# Mutating a minibinder against a Haematobacter gene transfer agent family protein

The target is a gene transfer agent family protein from Haematobacter, possibly just one domain of it: MANSFLGEVKVVANGSTFTLRLDFNAMCAFEDASGGTSSFDLLARYEVGAIRATEMRLLIWAALQHHHPDTTHETAGDVLSADGAILRRLIAAAAPATPEDAKGRRKKQ

The starting binder is a minibinder of 83 residues: SLSRLMIRFMVFMYLALEKQGLKDKAEILKKIVEKIKSKKFRESFEEELERAKKEGEVEEIDEKNLLRLLKHLIKALEKIINQ

The predicted pose of the binder on its target:
């Protein structure tokens, strides 16, 4: 059986491979470090394109904690610099397309 | 994919609340979902809930942290409803 979030993404930064996981513990880590921004408010800002680079870096740092508890905010910045799409990849991995979505591939005109 | 992520958070929050004996709070969350105007959103929530009940265990999380996340989720959802 799967946990709350199954999806993980890997990225190479500074010659090392990092594995990110966005789960409830990551959301708590973000909130503990953020000084007042909830994880859900952050995701809402991301959806409308209003997320700030420091907020994105902090969420990436939080997502690193499960596998890489020793990482710093600077390392999270390096990860974000290595893969500017990392948050989009992480969201896709944490919420994979359903079989229905896979069958119903988009029709572009 | 962000809307799907939000729905998965909501579903897993609901299931975690049920598993940890907080069913009254799980029902509060479900009633808030029912107030969201988008029928597609509500249907996606119900579909994901049924899928998650069949496929997965929800990890236990410290009760204080679970309730904190619920409070923040509810506030975010109320902004959506009130717009």
């Amino acid at each position: 059986m799967a946990n709350s979030f199954l999806g993980e993404v890997k990225v190479v930064a500074n010659g090392s491979t990092f594995t990110l996981r966005l789960d409830f513990n990551a959301m708590c880590a973000f909130e503990d470090a953020s000084g007042g921004t909830s994880s859900f408010d952050l995701l809402a800002r991301y959806e409308v394109g209003a997320i700030r680079a420091t907020e994105m870096r902090l969420l990436i740092w939080a997502a690193l904690q499960h596998h890489h508890p020793d990482t710093t905010h600077e390392t999270a910045g390096d990860v974000l610099s290595a893969d500017g799409a990392i948050l989009r990849r992480l969201i896709a991995a944490a919420a994979p397309a359903t079989p229905e979505d896979a069958k119903g591939r988009r029709k572009k005109q | 994919s962000l809307s799907r992520l939000m729905i998965r958070f909501m579903v897993f929050m609901y299931l975690a609340l049920e598993k940890q004996g907080l069913k009254d709070k799980a029902e509060i969350l479900k009633k808030i979902v029912e107030k969201i105007k988008s029928k597609k959103f509500r249907e996606s929530f119900e579909e994901e809930l049924e899928r998650a009940k069949k496929e997965g265990e929800v990890e236990e999380i410290d009760e204080k942290n679970l309730l904190r996340l619920l409070k923040h989720l509810i506030k975010a959802l109320e902004k959506i409803i009130n717009q």

The site was a largely helical surface where the target's Phe24, Met27, Cys28, Phe40 and Leu43 offered nonpolar packing, with its acidic Glu31, Asp32 and Asp41 nearby. The starting binder met it with helix 1, helix 4 and the loop preceding helix 4.

Every structure here was predicted, and every verdict on binding came from scoring those predicted interfaces, not from measurement. Each variant was built on and compared with the reference, the best design up to that point. All mutations were in the binder, and target residues are marked as such.

## Leucine in place of Glu57

This loop mutation was computed to be favorable, and the variant became the reference. Glu57 had only grazed the target's first residues, and leucine made no steady contact. Nearby Glu59, however, gained packing against target Asp23 and Phe24 and a hydrogen bond to the latter's backbone, while Leu5 and Phe9 each lost a contact. The benefit may have been indirect, through a better-seated loop.

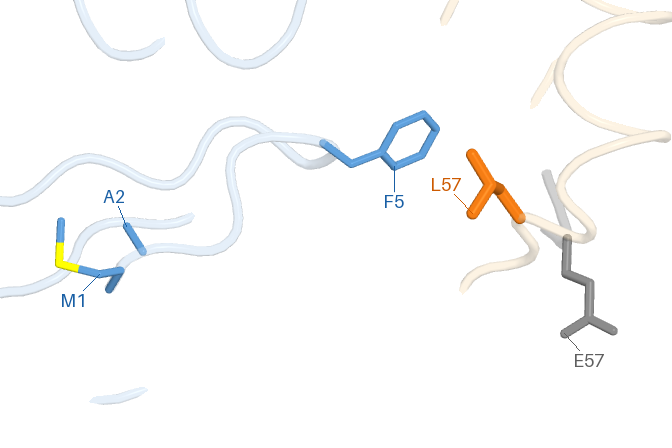
Leucine in place of Glu57 near target Met1, Ala2 and Phe5, with the old side chain gray, the new one orange and target residues blue. The close-ups each come from a single predicted structure, whose polar contacts are dashed; the description keeps to bonds found in a majority of the models.

## Isoleucine in place of Arg51

The score was essentially unmoved by this helix 3 mutation, and the reference stayed. Arginine had brushed target Pro96, and isoleucine merely brushed target Arg106. Leu5 and Phe9 recovered their lost contacts, to no evident benefit.

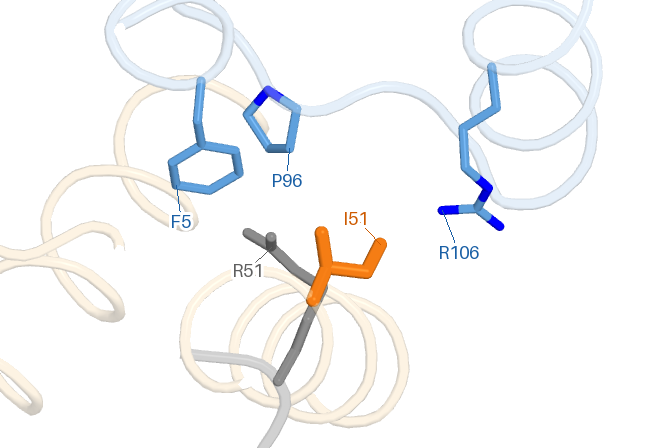
Isoleucine in place of Arg51, with target Phe5, Pro96 and Arg106.

## Tryptophan in place of Leu5, phenylalanine in place of Leu66

The pair was computed to be strongly unfavorable and was dropped. No reliable bound arrangement emerged. Leu5, in helix 1, had rested against target Ile91, Ala94 and Ala95, while Leu66, in helix 4, had no steady target contact. Larger rings could have crowded either the interface or the binder's own fold.

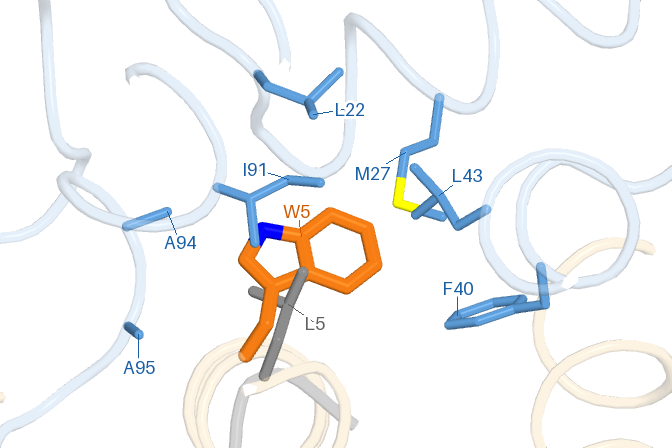
Tryptophan in place of Leu5, with target Leu43, Ile91, Ala94 and Ala95.

## Tryptophan in place of Phe12, asparagine in place of Lys79

This variant was inferior by the score and was set aside. In helix 1, Phe12 had packed against target Phe5, Leu6 and Phe24, but tryptophan kept only Phe24. In helix 4, the shorter, neutral asparagine gave up Lys79's salt bridge to target Asp41. Glu59 also lost hydrogen bonds to target Asn25. Any of these losses could have mattered.

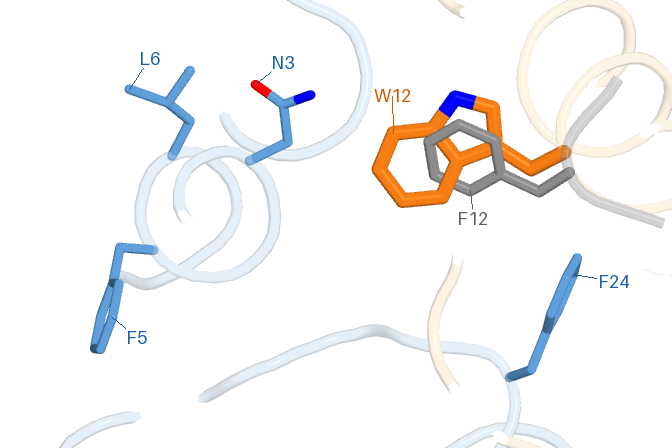
Tryptophan in place of Phe12, with target Phe5, Leu6 and Phe24.

## Phenylalanine in place of Leu69

Enlarging this helix 4 residue was computed to be highly unfavorable, so leucine stayed. It had fitted against target Phe24, Cys28 and Phe40. The ring lost Phe40 and reached target Met27 and Glu31, while Arg68 came away from Cys28. Both side chains are hydrophobic, so size or shape was the likely problem.

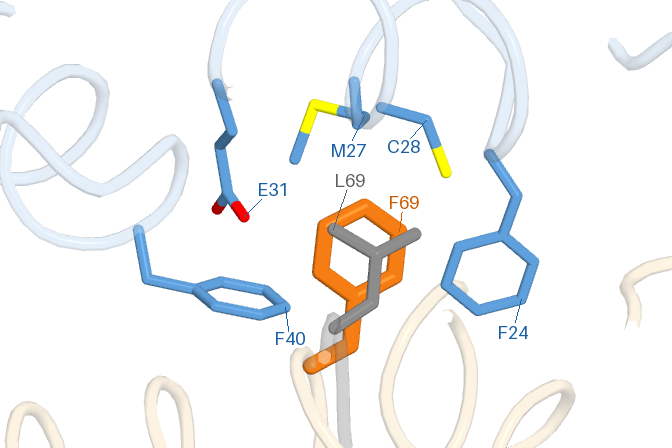
Phenylalanine in place of Leu69, among target Phe24, Met27, Cys28, Glu31 and Phe40.

## Tryptophan in place of Asn65

By the score, this helix 4 variant was far inferior, and it was discarded. Tryptophan kept asparagine's contact with target Cys28 and added target Asp32. However, Glu59 and the Glu60 backbone lost hydrogen bonds to target Asn25, suggesting that the bulky ring disturbed the neighboring loop.

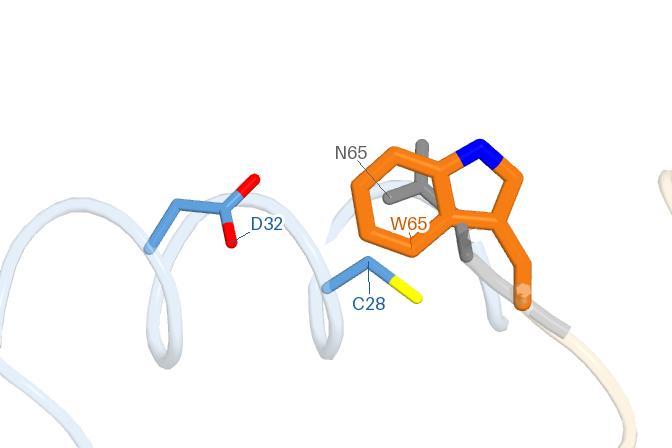
Tryptophan in place of Asn65, beside target Cys28 and Asp32.

## Tyrosine in place of Glu59, lysine in place of His72

Together these were computed to be very unfavorable, and neither was kept. The loop's Glu59 had hydrogen-bonded to the backbone of target Phe24 and Asn25 and to the Asn25 side chain, whereas tyrosine offered only packing. In helix 4, lysine stayed against target Glu31 but lost histidine's hydrogen bond to it and its contact with target Phe40. Both positions thus gave up directional polar contacts, a plausible cost.

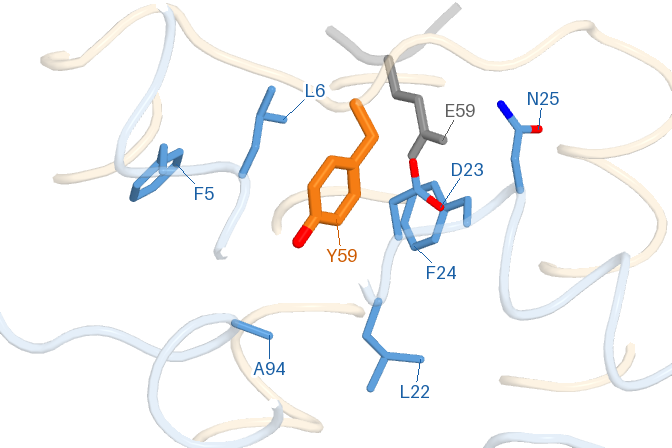
Tyrosine in place of Glu59, with target Leu6, Asp23, Phe24 and Asn25.

## Valine in place of Arg68

This helix 4 mutation scored as inferior and was not retained. Arginine had lain against target Cys28 and formed a salt bridge with target Asp32, while valine hardly reached target Glu31. This acidic patch appeared to suit a long, positive side chain.

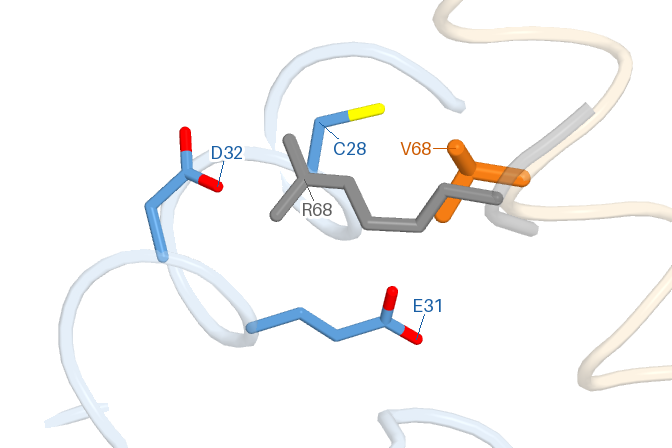
Valine in place of Arg68, facing target Cys28, Glu31 and Asp32.

## Glutamine in place of Glu59

Neutralizing this loop residue was computed to be unfavorable, and glutamate stayed. Glutamine removed a like-charge pairing with target Asp23 and still bonded to the target Phe24 backbone, but it lost the hydrogen bonds to target Asn25. A carboxylate accepts bonds through both oxygens, which probably outweighed the repulsion.

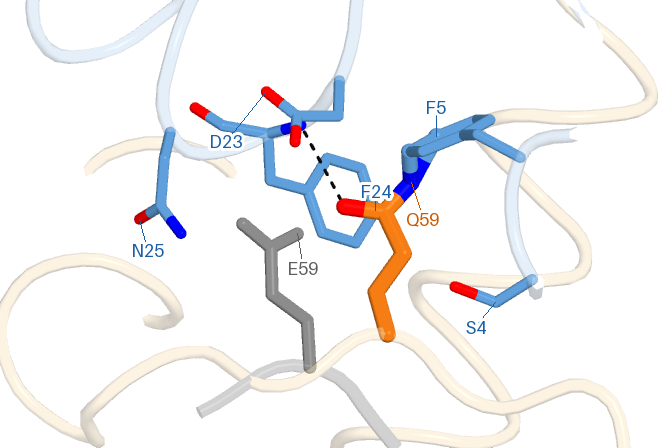
Glutamine in place of Glu59, with target Asp23, Phe24 and Asn25.

## Tyrosine in place of Ile61

The reference held, as this loop variant was inferior by the score. Tyrosine retained isoleucine's packing on target Phe24 and added target Asn25. Meanwhile Glu59 left target Asp23 and Phe24 and formed a salt bridge with target Arg21. The new contacts apparently did not repay that rearrangement.

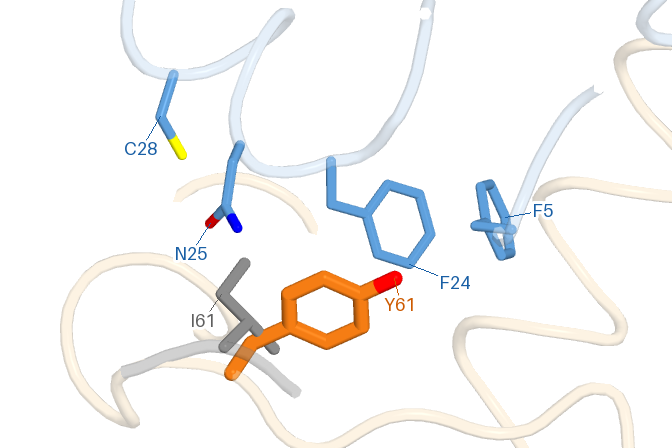
Tyrosine in place of Ile61, near target Phe24 and Asn25.

## Leucine in place of Met6, glycine in place of Leu73

This combination was computed to be unfavorable and went no further. Leucine in helix 1 preserved methionine's contact with target Phe40, but glycine in helix 4 nearly abandoned that ring. Glycine also tends to destabilize helices, making it the likelier culprit, although neither mutation was tested alone.

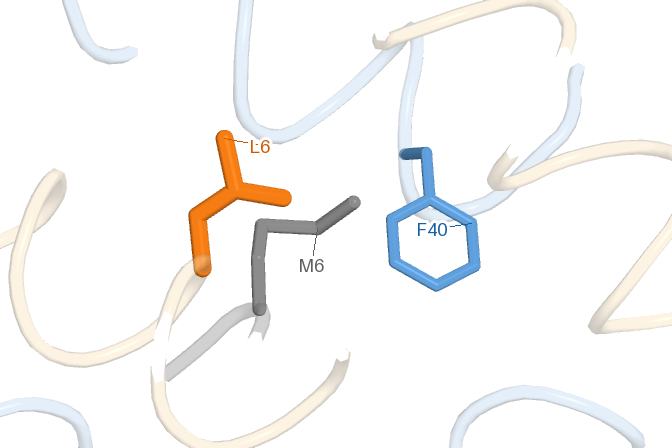
Leucine in place of Met6, beside target Phe40.

## Isoleucine in place of Arg4, tyrosine in place of Phe12

These helix 1 mutations were computed to be roughly neutral, leaving the reference in place. Isoleucine traded arginine's contacts with target Pro96 and Thr98, including a backbone hydrogen bond, for packing on target Ala95. Tyrosine kept target Phe5 and Phe24 but lost Leu6. Either both were tolerated or their effects canceled.

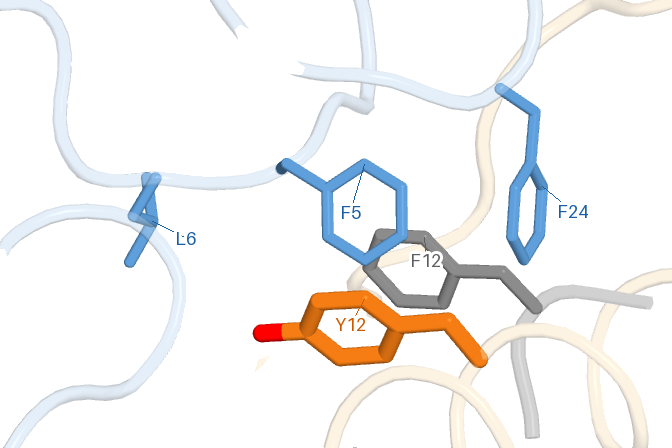
Tyrosine in place of Phe12, with target Phe5, Leu6 and Phe24.

## Asparagine in place of Met6, tyrosine in place of Ala52

Superior by the score, this variant became the reference, carrying both mutations alongside Leu57. Asparagine gave up methionine's contact with target Phe40. In helix 3, where alanine had made no steady contact, tyrosine packed against target Phe5, as did nearby Glu55. Arg8 also gained packing on target Ala94. Covering the Phe5 ring is a plausible source of the gain, but neither mutation was isolated.

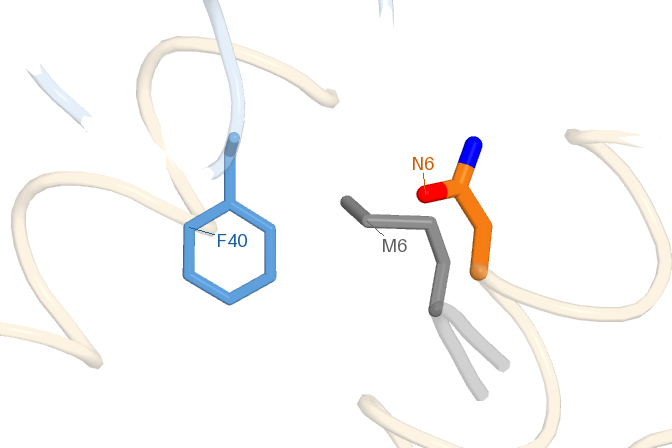
Asparagine in place of Met6, near target Phe40.

## Proline in place of Arg4, arginine in place of His72

The two were computed to be unfavorable together and were dropped. Proline, which lacks the backbone NH used in helical hydrogen bonds, lost Arg4's packing on target Ala97, and Leu5 slipped off target Ala95. Arg72 replaced histidine's hydrogen bond to target Glu31 with a salt bridge and bonded to the target Gly36 backbone. The penalty could not be assigned to either from this variant.

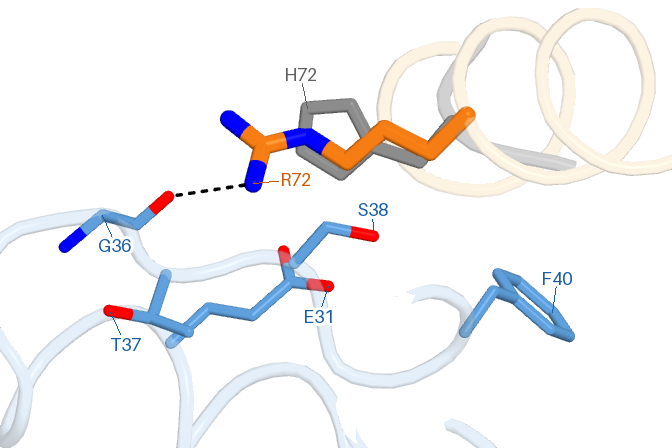
Arginine in place of His72, with target Glu31, Gly36 and Ser38.

## Phenylalanine in place of Leu2, leucine in place of Phe9

The score showed no real preference for this helix 1 pair, so the reference remained. Leu2 had only skimmed target Glu47, whereas phenylalanine packed against it and target Leu43. The smaller Leu9 kept target Phe40 and gained Leu6 but lost Phe24, Met27 and Leu43. Added packing at one position may have offset losses at the other.

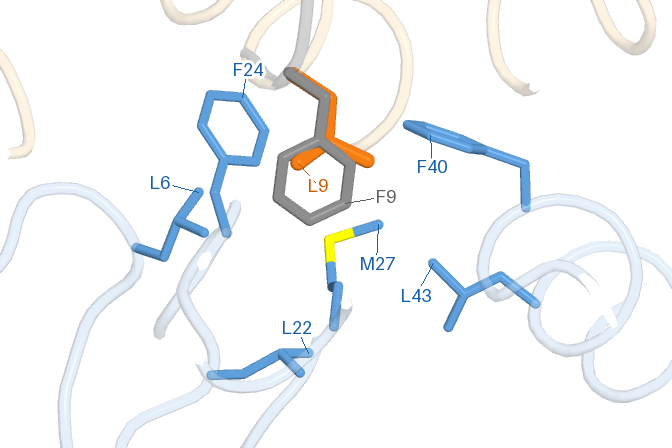
Leucine in place of Phe9, with target Leu6, Phe24, Met27, Phe40 and Leu43.

## Phenylalanine in place of Tyr52, glutamine in place of Glu59

This variant was inferior by the score and was not adopted. Phenylalanine still packed against target Phe5, while glutamine again lost the hydrogen bonds to target Asn25. Since glutamine alone had been unfavorable earlier, it probably contributed here, leaving the value of the tyrosine hydroxyl unresolved.

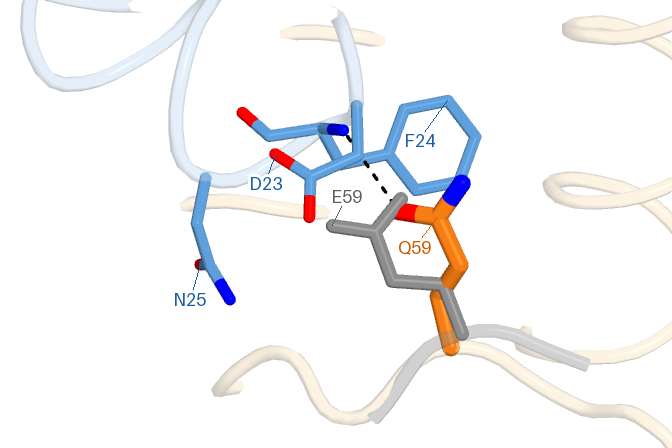
Glutamine in place of Glu59, beside target Asp23, Phe24 and Asn25.

## Tyrosine in place of Ala76

Computed to be about neutral, this helix 4 mutation was not carried forward. Alanine had scarcely reached the target, whereas tyrosine packed against target Phe40 and Ala44. Leu5, however, lost target Ile91 and Ala95, which may have canceled the gain.

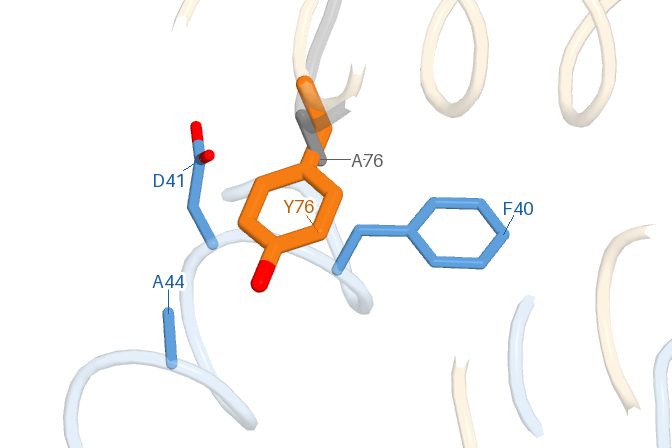
Tyrosine in place of Ala76, with target Phe40, Asp41 and Ala44.

## Proline in place of Arg4, glutamine in place of Glu59

The pairing was computed to be unfavorable, and the reference stood. Proline lost target Ala97, and glutamine once more missed target Asn25. The binder also shifted on the target, and Arg8 lost its hydrogen bonds to the backbone of target Phe5 and Ala94. Weakening helix 1 and the loop together may have allowed that movement.

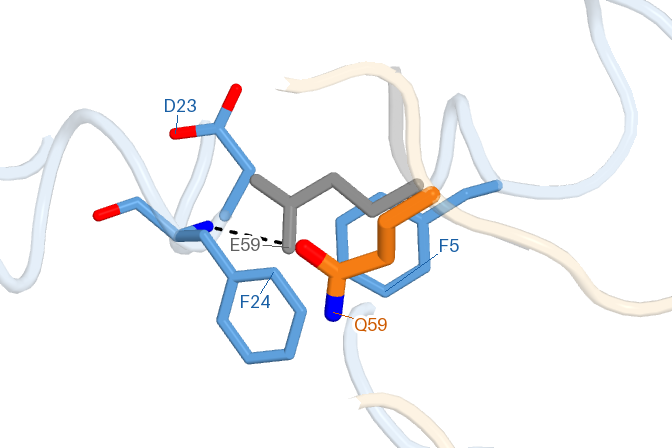
Glutamine in place of Glu59, with the old binder laid onto the new pose and target Phe5, Asp23 and Phe24 drawn.

## Arginine in place of His72

Alone, this helix 4 mutation was far inferior by the score, so histidine stayed. Arginine exchanged the hydrogen bond to target Glu31 for a salt bridge, bonded to the target Gly36 backbone and added packing on target Phe40. These contacts did not explain the penalty, or why it was smaller alongside Pro4. Every lysine or arginine variant here lost ground, hinting that histidine's compact ring fitted better than a long, charged chain.

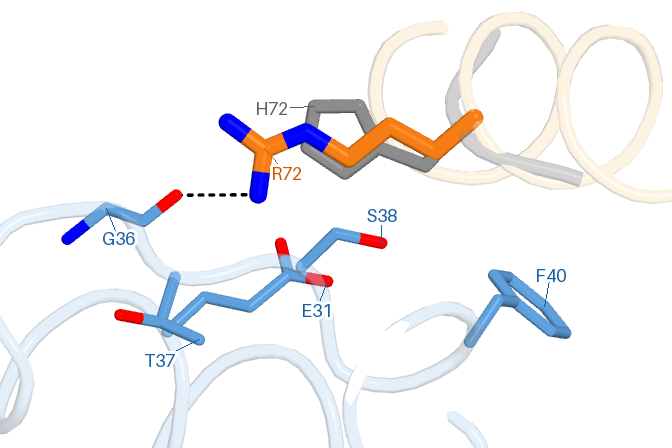
Arginine in place of His72, with target Glu31, Gly36, Ser38 and Phe40.

## The final design

The best design carried leucine in place of Glu57, asparagine in place of Met6 and tyrosine in place of Ala52: SLSRLNIRFMVFMYLALEKQGLKDKAEILKKIVEKIKSKKFRESFEEELERYKKEGLVEEIDEKNLLRLLKHLIKALEKIINQ

It was far superior to the start by the score, with a confidently predicted interface. In this model, Leu57 did pack against target Phe5 and Leu6, joining Tyr52 and Glu55 around Phe5.

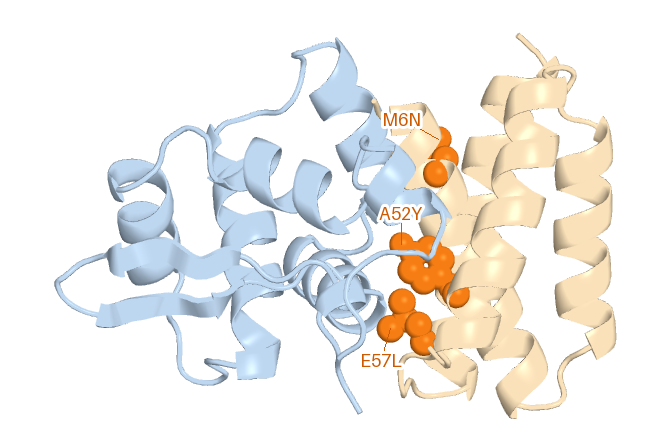
The final complex, with the target pale blue, the binder pale orange and side chains that differ from the start as orange spheres.

## What this target wants from a binder

The predictions favor hydrophobic cover for target Phe24, Met27, Phe40 and Leu43, supplied by the binder's Leu5, Phe9, Phe12, Met13, Ile61, Leu69 and Leu73. They also favor leucine at binder position 57 and, judged only together with Asn6, tyrosine at 52, both beside target Phe5.

Around that core, they favor glutamate at binder position 59 to bond with target Phe24 and Asn25, histidine at 72 for target Glu31, and arginine at 68 for target Asp32. Lys79's salt bridge to target Asp41 looks worth keeping, though it was never tested alone.

The predictions argue against large rings at binder positions 61, 65 and 69, glutamine at 59 and arginine at 72. Tryptophan at 5 or 12, phenylalanine at 66, proline at 4 and glycine at 73 are suspect, but appeared only in pairs. Extra contacts often brought no predicted gain when they displaced existing ones, especially those of the Glu59 loop.